# Side-chain requirements at a nanobody interface with an HS6-type ribosomal protein

The target is an HS6-type (S12/L30/L7a) ribosomal protein from Thermoanaerobacteraceae, and the sequence used here may represent one domain of it.

Target sequence: MRNDRFHSILGLAKKAGKLVSGSYSVEKYLKTRKVFLVVIAEDFSKRSSEKFIKLCEDKKVPYLVYSNKQDLGRAIGREIVGIIAITDEGFMKLLKEAAKGENYGGE

The binder is a nanobody (VHH) with the starting sequence: QLQLVESGGGLVQAGGSMRLSCAASGTIALMTHGWHRQAPGKQRELVAKIIVGNANYDDSVKGRFTISRDNTKNTVYLQMNSLKVEDTAVYYCAAIAPLKGFKEYWGQGTQVTVSS

Computed backbone of the complex, before any changes:
Amino acid sequence: MRNDRFHSILGLAKKAGKLVSGSYSVEKYLKTRKVFLVVIAEDFSKRSSEKFIKLCEDKKVPYLVYSNKQDLGRAIGREIVGIIAITDEGFMKLLKEAAKGENYGGE
Amino acid sequence: QLQLVESGGGLVQAGGSMRLSCAASGTIALMTHGWHRQAPGKQRELVAKIIVGNANYDDSVKGRFTISRDNTKNTVYLQMNSLKVEDTAVYYCAAIAPLKGFKEYWGQGTQVTVSS
Repeated sequence: MRNDRFHSILGLAKKAGKLVSGSYSVEKYLKTRKVFLVVIAEDFSKRSSEKFIKLCEDKKVPYLVYSNKQDLGRAIGREIVGIIAITDEGFMKLLKEAAKGENYGGE
Repeated sequence: QLQLVESGGGLVQAGGSMRLSCAASGTIALMTHGWHRQAPGKQRELVAKIIVGNANYDDSVKGRFTISRDNTKNTVYLQMNSLKVEDTAVYYCAAIAPLKGFKEYWGQGTQVTVSS
């Protein structure tokens, strides 16, 4: 699993009750709650990815298309997870830093 | 700052093909990329965008234009086929960083001129 730090932070956010996962929960939270970051698996379906990317853009919620369904699921104690919403600013910042260290453009 | 530099523009006959390149000064993997164009006297318009292999196109270019990217070369491409005079414009490469408050990065533009 590449970027073990990113996935470890996801595990901690899960244990702290600071994320929701799955299409239904993430969509509900984007519409009704403060969401600090959405993580979308690279192998999530094209149709679902486009739906959630548009929703994040409309709501000005940061998002990553990152990792894969198997690794995201493993990180939070599930088998397969295509999408995660982070509900805590601290965990959002840690996840951003972990992703920036691997794949972020420009200095 | 991330810098974007377009190349590949020029003069082409109607019906011809051209490939534009957009070289980035850093990694582009976590960003939305797009090509926009601005014809004389018109507003800049989105032509194509791509996020991790998911591409969307303006109706005016569907089936003729293809956006792609190569993360190992930090380069985004626009393949333009069956060019029309109406495609004449300055073409701009753009990147949007959802992790930086949707900060926009723009290139300087490259002229594409389609003659009959």

Both chains are numbered sequentially, without an antibody numbering scheme. The site centres on a strand running from target Y63 to Y66. On one side lie the target's helical residues K46, E50, I53 and E57, followed by a loop containing K60 and V61. On the other, a helix carries K96, A99 and K100.

In the starting design, all three complementarity-determining regions (CDRs) of the nanobody reach this surface. Each step below mutates the working design, the best variant so far, and is judged against it. All structures and effects on binding come from computation, with no experiment behind them.

## Contacts along the central strand

The first step, P98->G in CDR3, is predicted to impair binding. The proline rests against target Y63, whereas the glycine variant cannot be placed on the target with confidence. Glycine removes the ring and frees the backbone, so the cost may combine lost packing with a more mobile loop.

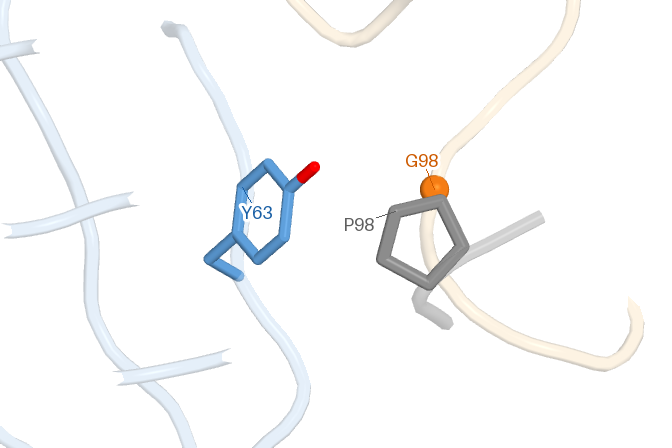
The binder mutation P98->G is shown beside target Y63, with the old side chain in gray, the new one in orange and target residues in blue. These views use one predicted model apiece and draw its polar contacts as dashes; some don't hold up in repeat predictions, and the text doesn't count them.

Made together, L30->V in CDR1 and V52->F in CDR2 come out behind in the prediction. Binder L30 lies against target L64, A99 and N103, and binder V52 against target V65. The variant has no reliable bound arrangement. Valine may reach too little and phenylalanine may demand too much room, but their effects cannot be separated.

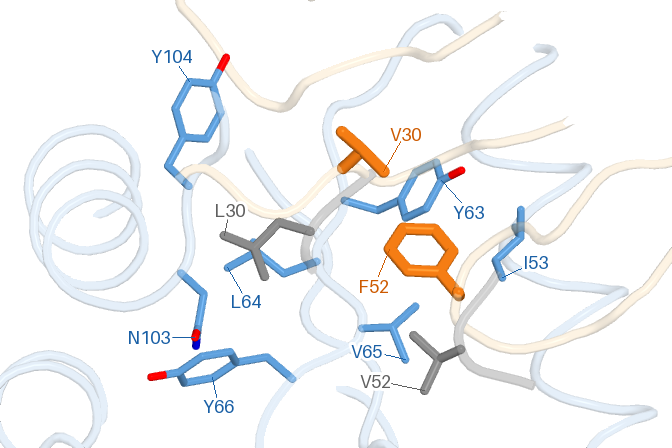
The L30->V and V52->F variant is laid onto the earlier design's pose, near target I53, Y63 to Y66, N103 and Y104.

L30->I alone is also expected to hurt. The model leaves it uncertain whether isoleucine keeps any of leucine's contacts with target L64, A99 and N103. The two side chains are equal in size and similarly nonpolar, which suggests that shape matters: isoleucine branches next to the backbone, leucine farther out.

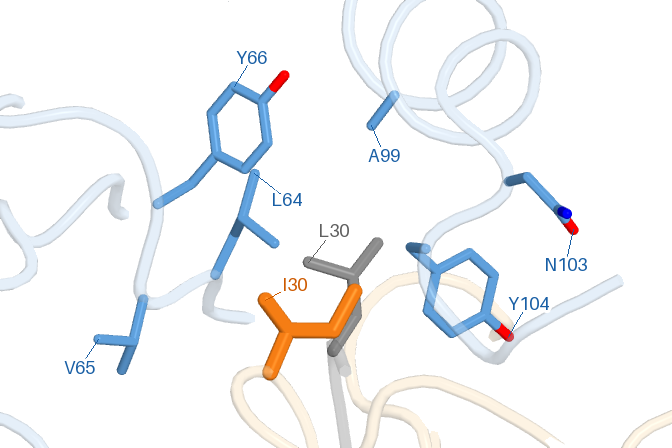
Binder L30->I is shown with target L64, V65, Y66, A99, N103 and Y104.

## The strand and its flanking helices

A97->D in CDR3 is predicted to be helpful and enters the working design. Alanine has no persistent contact with the target, while aspartate just grazes target K100. A negative charge near this lysine could supply some attraction, although no salt bridge is seen.

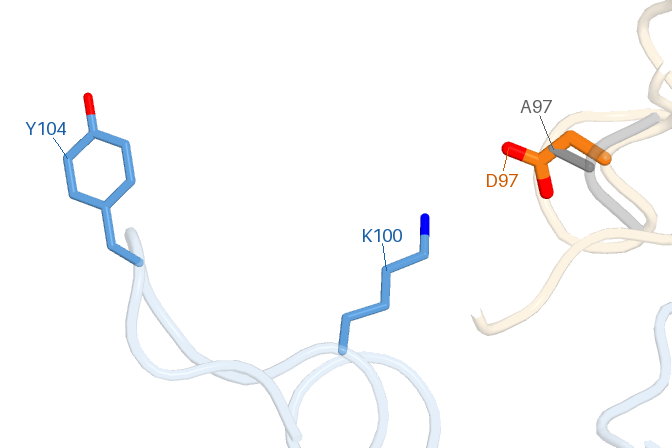
Binder A97->D appears near target K100 and Y104.

With P98->W, the prediction falls far behind. Proline's contact with target Y63 gives way to an arrangement too uncertain to interpret. Since both tiny glycine and bulky tryptophan do worse here, the position probably depends on proline's compact ring and restricted backbone.

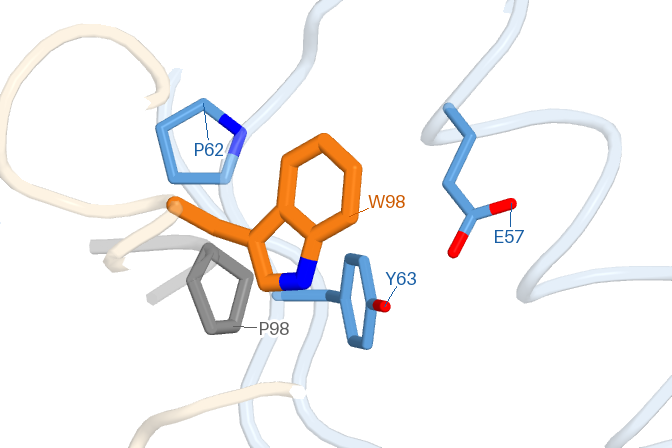
Binder P98->W is shown with target E57, P62 and Y63.

V52->I is predicted to be very harmful. In the working design, this valine sits against target E42 and V65, but the isoleucine variant finds no dependable placement. The mutation adds only a methylene group, so the size of the penalty suggests a close fit with little room to spare.

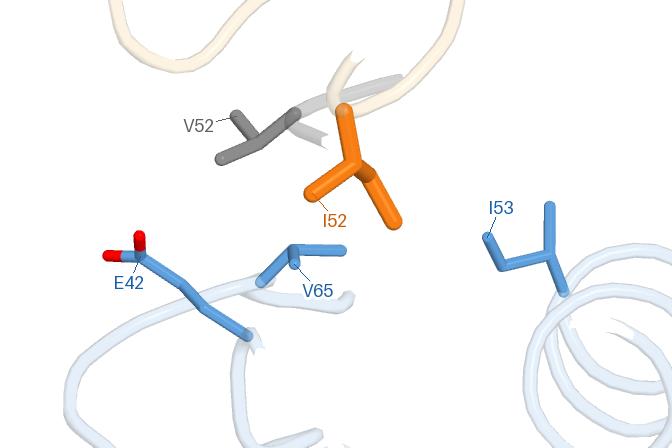
Target E42, I53 and V65 are drawn around binder V52->I.

The next step, L30->G, is expected to hurt binding. Leucine at this stage touches target L64, A99 and K100, and the glycine variant yields no trustworthy complex. Removing the side chain plausibly takes away a nonpolar link between the target's strand and its neighbouring helix.

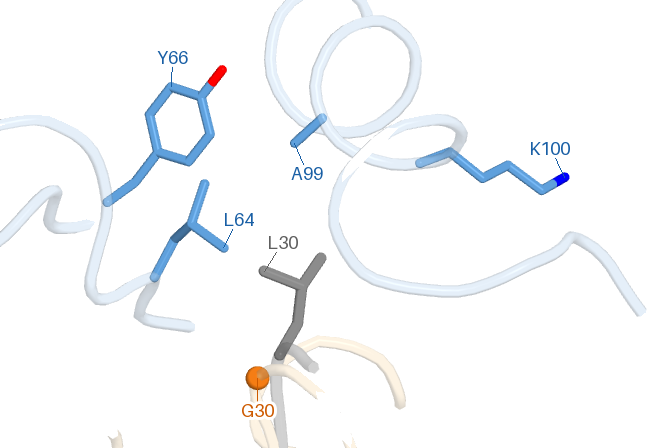
Binder L30->G is shown with target L64, Y66, A99 and K100.

Combining A29->M in CDR1 with F102->W in CDR3 is predicted to impair binding severely. Binder A29 has no stable partner in the working design, whereas binder F102 lies against target E57, K60, V61 and Y63. The new contacts cannot be assigned. A larger ring may crowd that patch, but the methionine could also contribute.

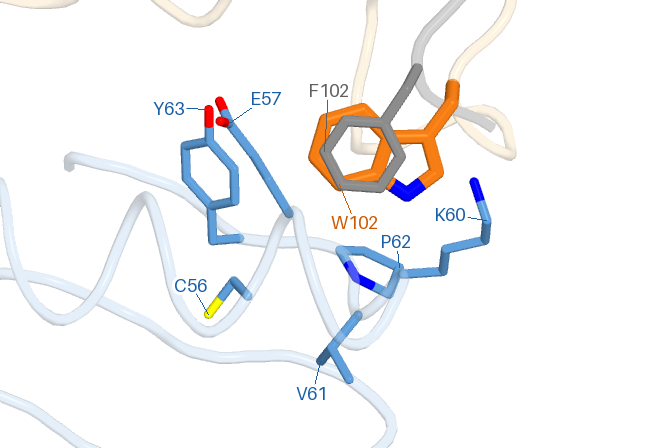
The F102->W mutation of the binder is shown with target C56, E57 and K60 to Y63.

I51->A in CDR2 comes out far behind in the prediction. Isoleucine meets target I53 and V65, and with alanine the nanobody's position becomes uncertain. A methyl group is probably too short to cover these nonpolar side chains and shield them from water.

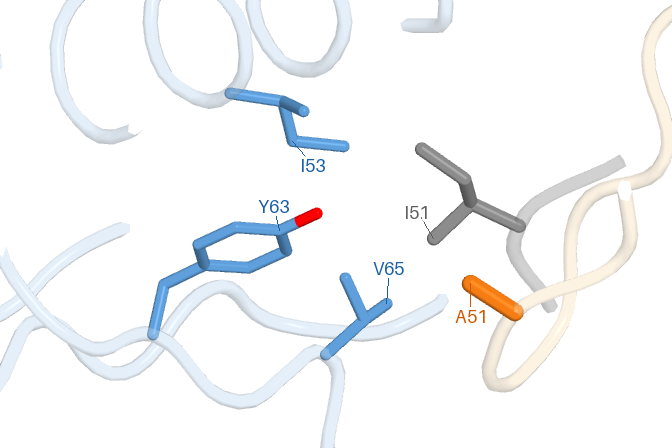
Binder I51->A appears beside target I53, Y63 and V65.

N54->D, in the same loop, is expected to hurt greatly. Asparagine leans on target K46, and no credible bound model emerges for aspartate. An acid beside a lysine might seem favorable, so the contacts do not explain this result. One possibility is that the carboxylate loses water without reaching a good geometry for charge pairing.

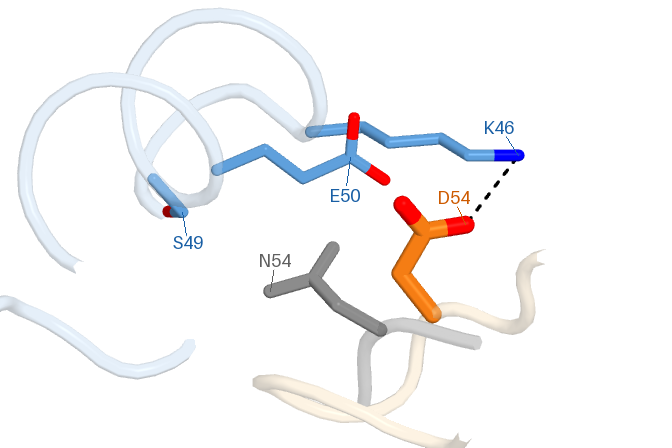
Binder N54->D is shown with target K46, S49 and E50.

In CDR3, L99->G is predicted to be strongly harmful. The leucine nestles against target L64, K96 and K100, while the placement of the glycine variant is unresolved. Lysines have long hydrocarbon stems beneath their charged tips, so these target residues likely offer a nonpolar surface that glycine cannot cover.

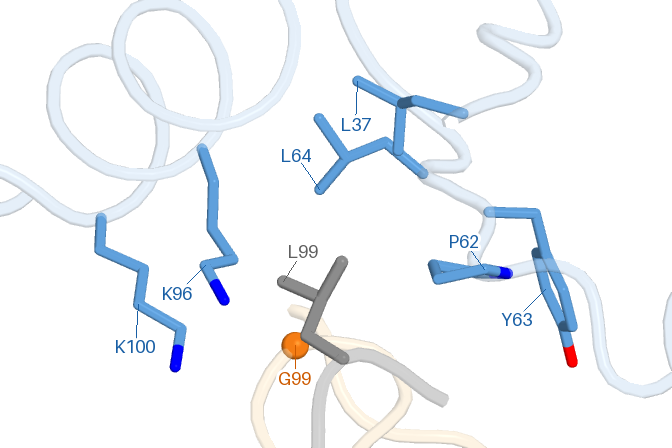
The L99->G variant is laid onto the earlier design's pose, among target L37, P62, Y63, L64, K96 and K100.

## The rim around target A99

A29->R in CDR1 is predicted to improve binding and joins D97 in the working design. Where alanine has no lasting contact, arginine forms a hydrogen bond to the backbone of target A99 and lies against target Y104. Binder L99 also gains a backbone hydrogen bond to target K96. Arginine's length and hydrogen-donating tip appear to reach groups that alanine cannot.

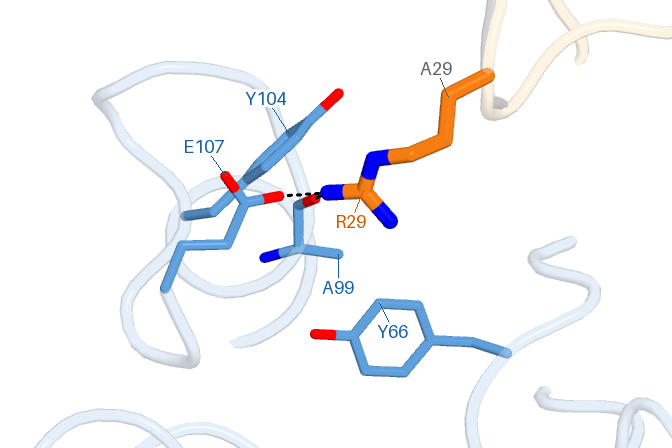
Binder A29->R is shown with target Y66, A99, Y104 and E107.

The binder mutation K100->E comes out ahead in the prediction and is retained. The original lysine has no steady partner, but glutamate forms salt bridges with target K96 and K100. Reversing the charge probably turns repulsion into attraction, enough to outweigh the loss of the backbone hydrogen bond between binder L99 and target K96.

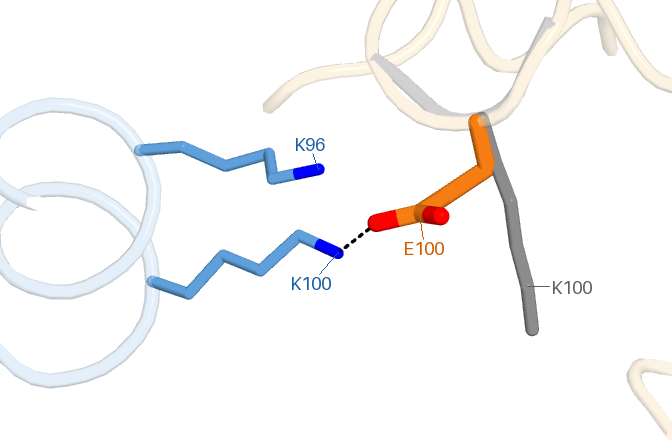
Binder K100->E is drawn with the target's K96 and K100.

At the same position, E100->W is predicted to be harmful, so glutamate stays. Tryptophan rests on target K96 but cannot form the salt bridges. Binder R29 trades its hydrogen bond to target A99 for a salt bridge with target E42, and binder L30 and L99 lose touch with target K100. Backbone hydrogen bonds appear from binder P98 to target Y63 and from binder L99 to target K96. These gains apparently do not repay the lost charge pairing and packing.

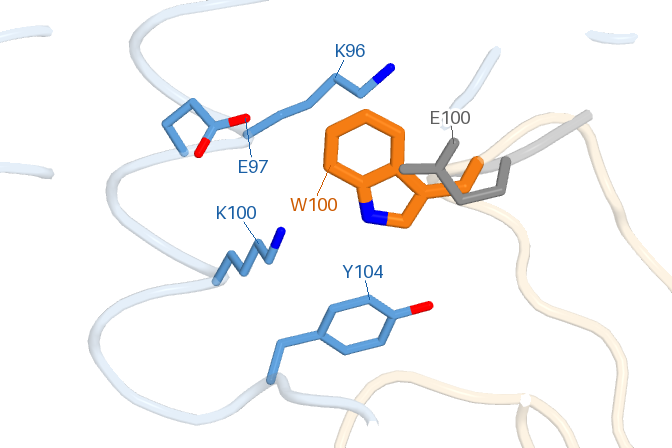
Binder E100->W is shown with target K96, E97, K100 and Y104.

## The surface around target Y63

P98->Y is expected to hurt binding substantially. Tyrosine keeps the contact with target Y63 and both touches and hydrogen-bonds to target E57. Elsewhere, binder N56 comes against target E50, while binder F102 loses its contact with target E57. The tyrosine may therefore compete with F102 for space, and, like glycine and tryptophan, it gives up proline's backbone restraint. An added hydrogen bond need not make a better interface.

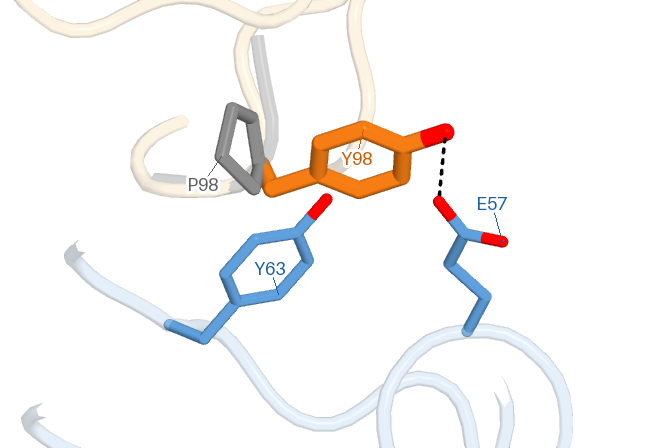
Binder P98->Y appears beside target E57 and Y63.

The pair V52->I and F102->L comes out far behind in the prediction. Binder I52 keeps target V65 but loses E42, and binder L102 keeps target E57, K60 and Y63 but loses V61 and P62. Binder I51 also parts from target V65, although the backbones of binder P98 and target Y63 gain a hydrogen bond. Because V52->I alone carries a large predicted penalty in an earlier step, the leucine's share is unknown.

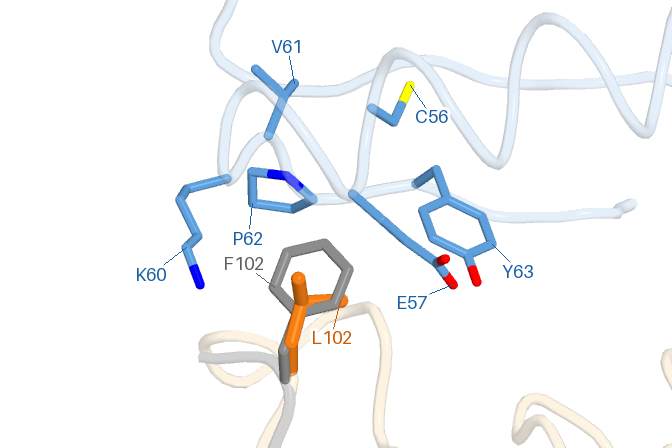
The F102->L mutation of the binder is shown with target C56, E57 and K60 to Y63.

## The CDR1 and CDR2 surface

Together, T32->L and N54->L are predicted to be helpful, and both are carried forward. Binder position 32 gives up a hydrogen bond to target Y63 for glancing contact with target E57 and Y63. At position 54, asparagine by now only brushes target K46 and S49, whereas leucine settles against both. A nonpolar group may suit the stem of that lysine, which would also fit the poor result with aspartate, but neither mutation is tested alone.

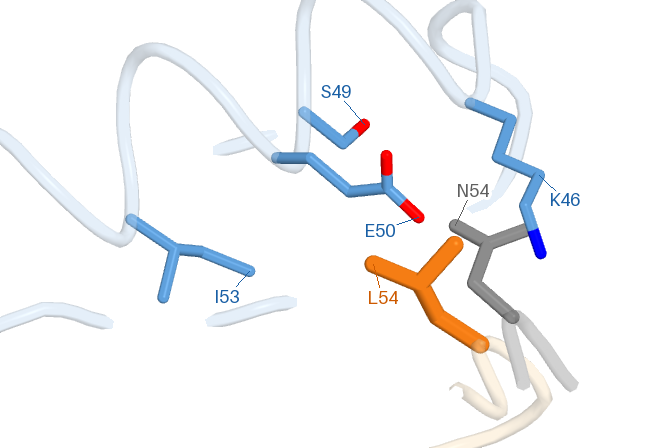
The N54->L mutation of the binder is shown with target K46, S49, E50 and I53.

Repeated in this newer background, L30->G is again predicted to impair binding. Leucine now contacts target L64, Y66, A99 and K100, and glycine holds on to none of them. The intervening mutations do not seem to make this packing dispensable, and L30 remains.

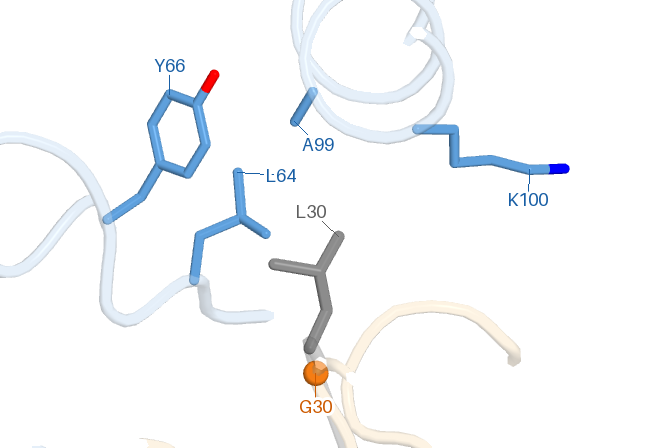
Target L64, Y66, A99 and K100 are drawn around binder L30->G.

H33->V in CDR1 is expected to help and is kept. Neither histidine nor valine makes a consistent contact with the target, so the interface contacts offer no explanation. An indirect effect on the nanobody's own packing or loop shape is possible.

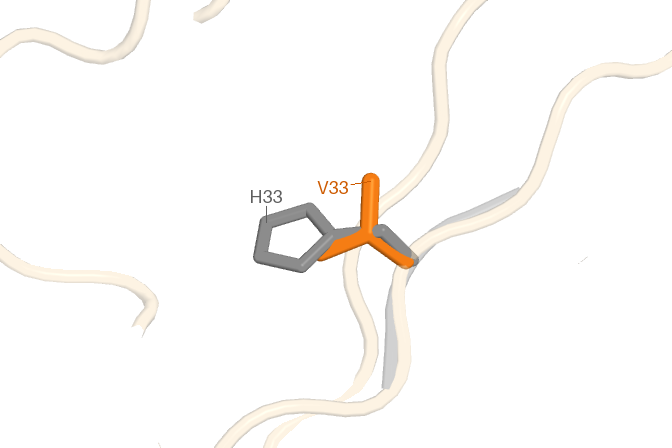
Binder H33->V is shown with no target residue close enough to be drawn.

## The interface as a whole

The best design overall carries A29->R, T32->L, H33->V, N54->L, A97->D and K100->E. It comes out far ahead of the starting design in the prediction, and its interface is modelled with confidence.

Final sequence: QLQLVESGGGLVQAGGSMRLSCAASGTIRLMLVGWHRQAPGKQRELVAKIIVGLANYDDSVKGRFTISRDNTKNTVYLQMNSLKVEDTAVYYCAAIDPLEGFKEYWGQGTQVTVSS

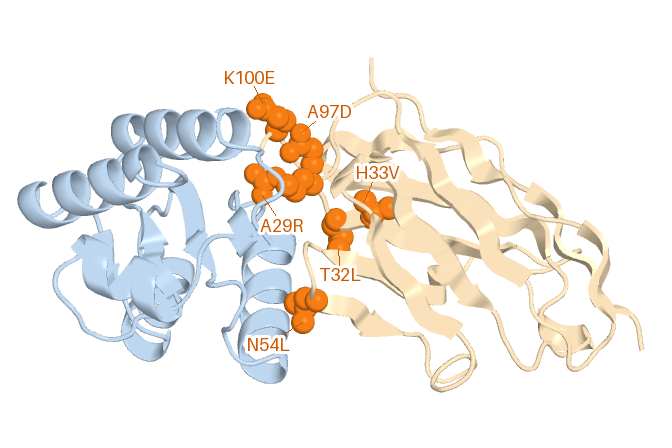
The whole final complex is shown with the target in pale blue, the binder in pale orange and the side chains that differ from the start as orange spheres.

The predictions favor a closely fitted nonpolar centre over the target's strand. Binder L30 and L99 cover target L64 and the adjacent helix, while binder I51 and V52 meet target V65. Binder P98 rests on target Y63, and binder F102 spans target E57, K60, V61 and Y63. The preferred side chains are leucine at 30 and 99, isoleucine at 51, valine at 52 and proline at 98. The case for phenylalanine at 102 is less direct, because it is changed only alongside other mutations.

Around this centre, the predictions favor side chains matched to the local chemistry. Glutamate at binder position 100 pairs with target K96 and K100, and aspartate is preferred to alanine at nearby position 97. Arginine at binder position 29 supplies a long hydrogen-bond donor that reaches the backbone of target A99 and, in the final model, target N103. On the opposite flank, binder L54 lies against target K46, binder A55 makes a backbone hydrogen bond to that lysine, and binder N56 hydrogen-bonds to target E50. The leucines at 32 and 54 are supported only as a pair, and valine at 33 is favored without a direct contact.

The changes to avoid, according to the predictions, are trimming the binder's central nonpolar side chains, altering the branching of L30, enlarging V52, replacing P98 and exchanging E100 for a bulky aromatic residue. An acid does not suit every position near a target lysine: it is favored at binder positions 97 and 100 but strongly disfavored as aspartate at 54.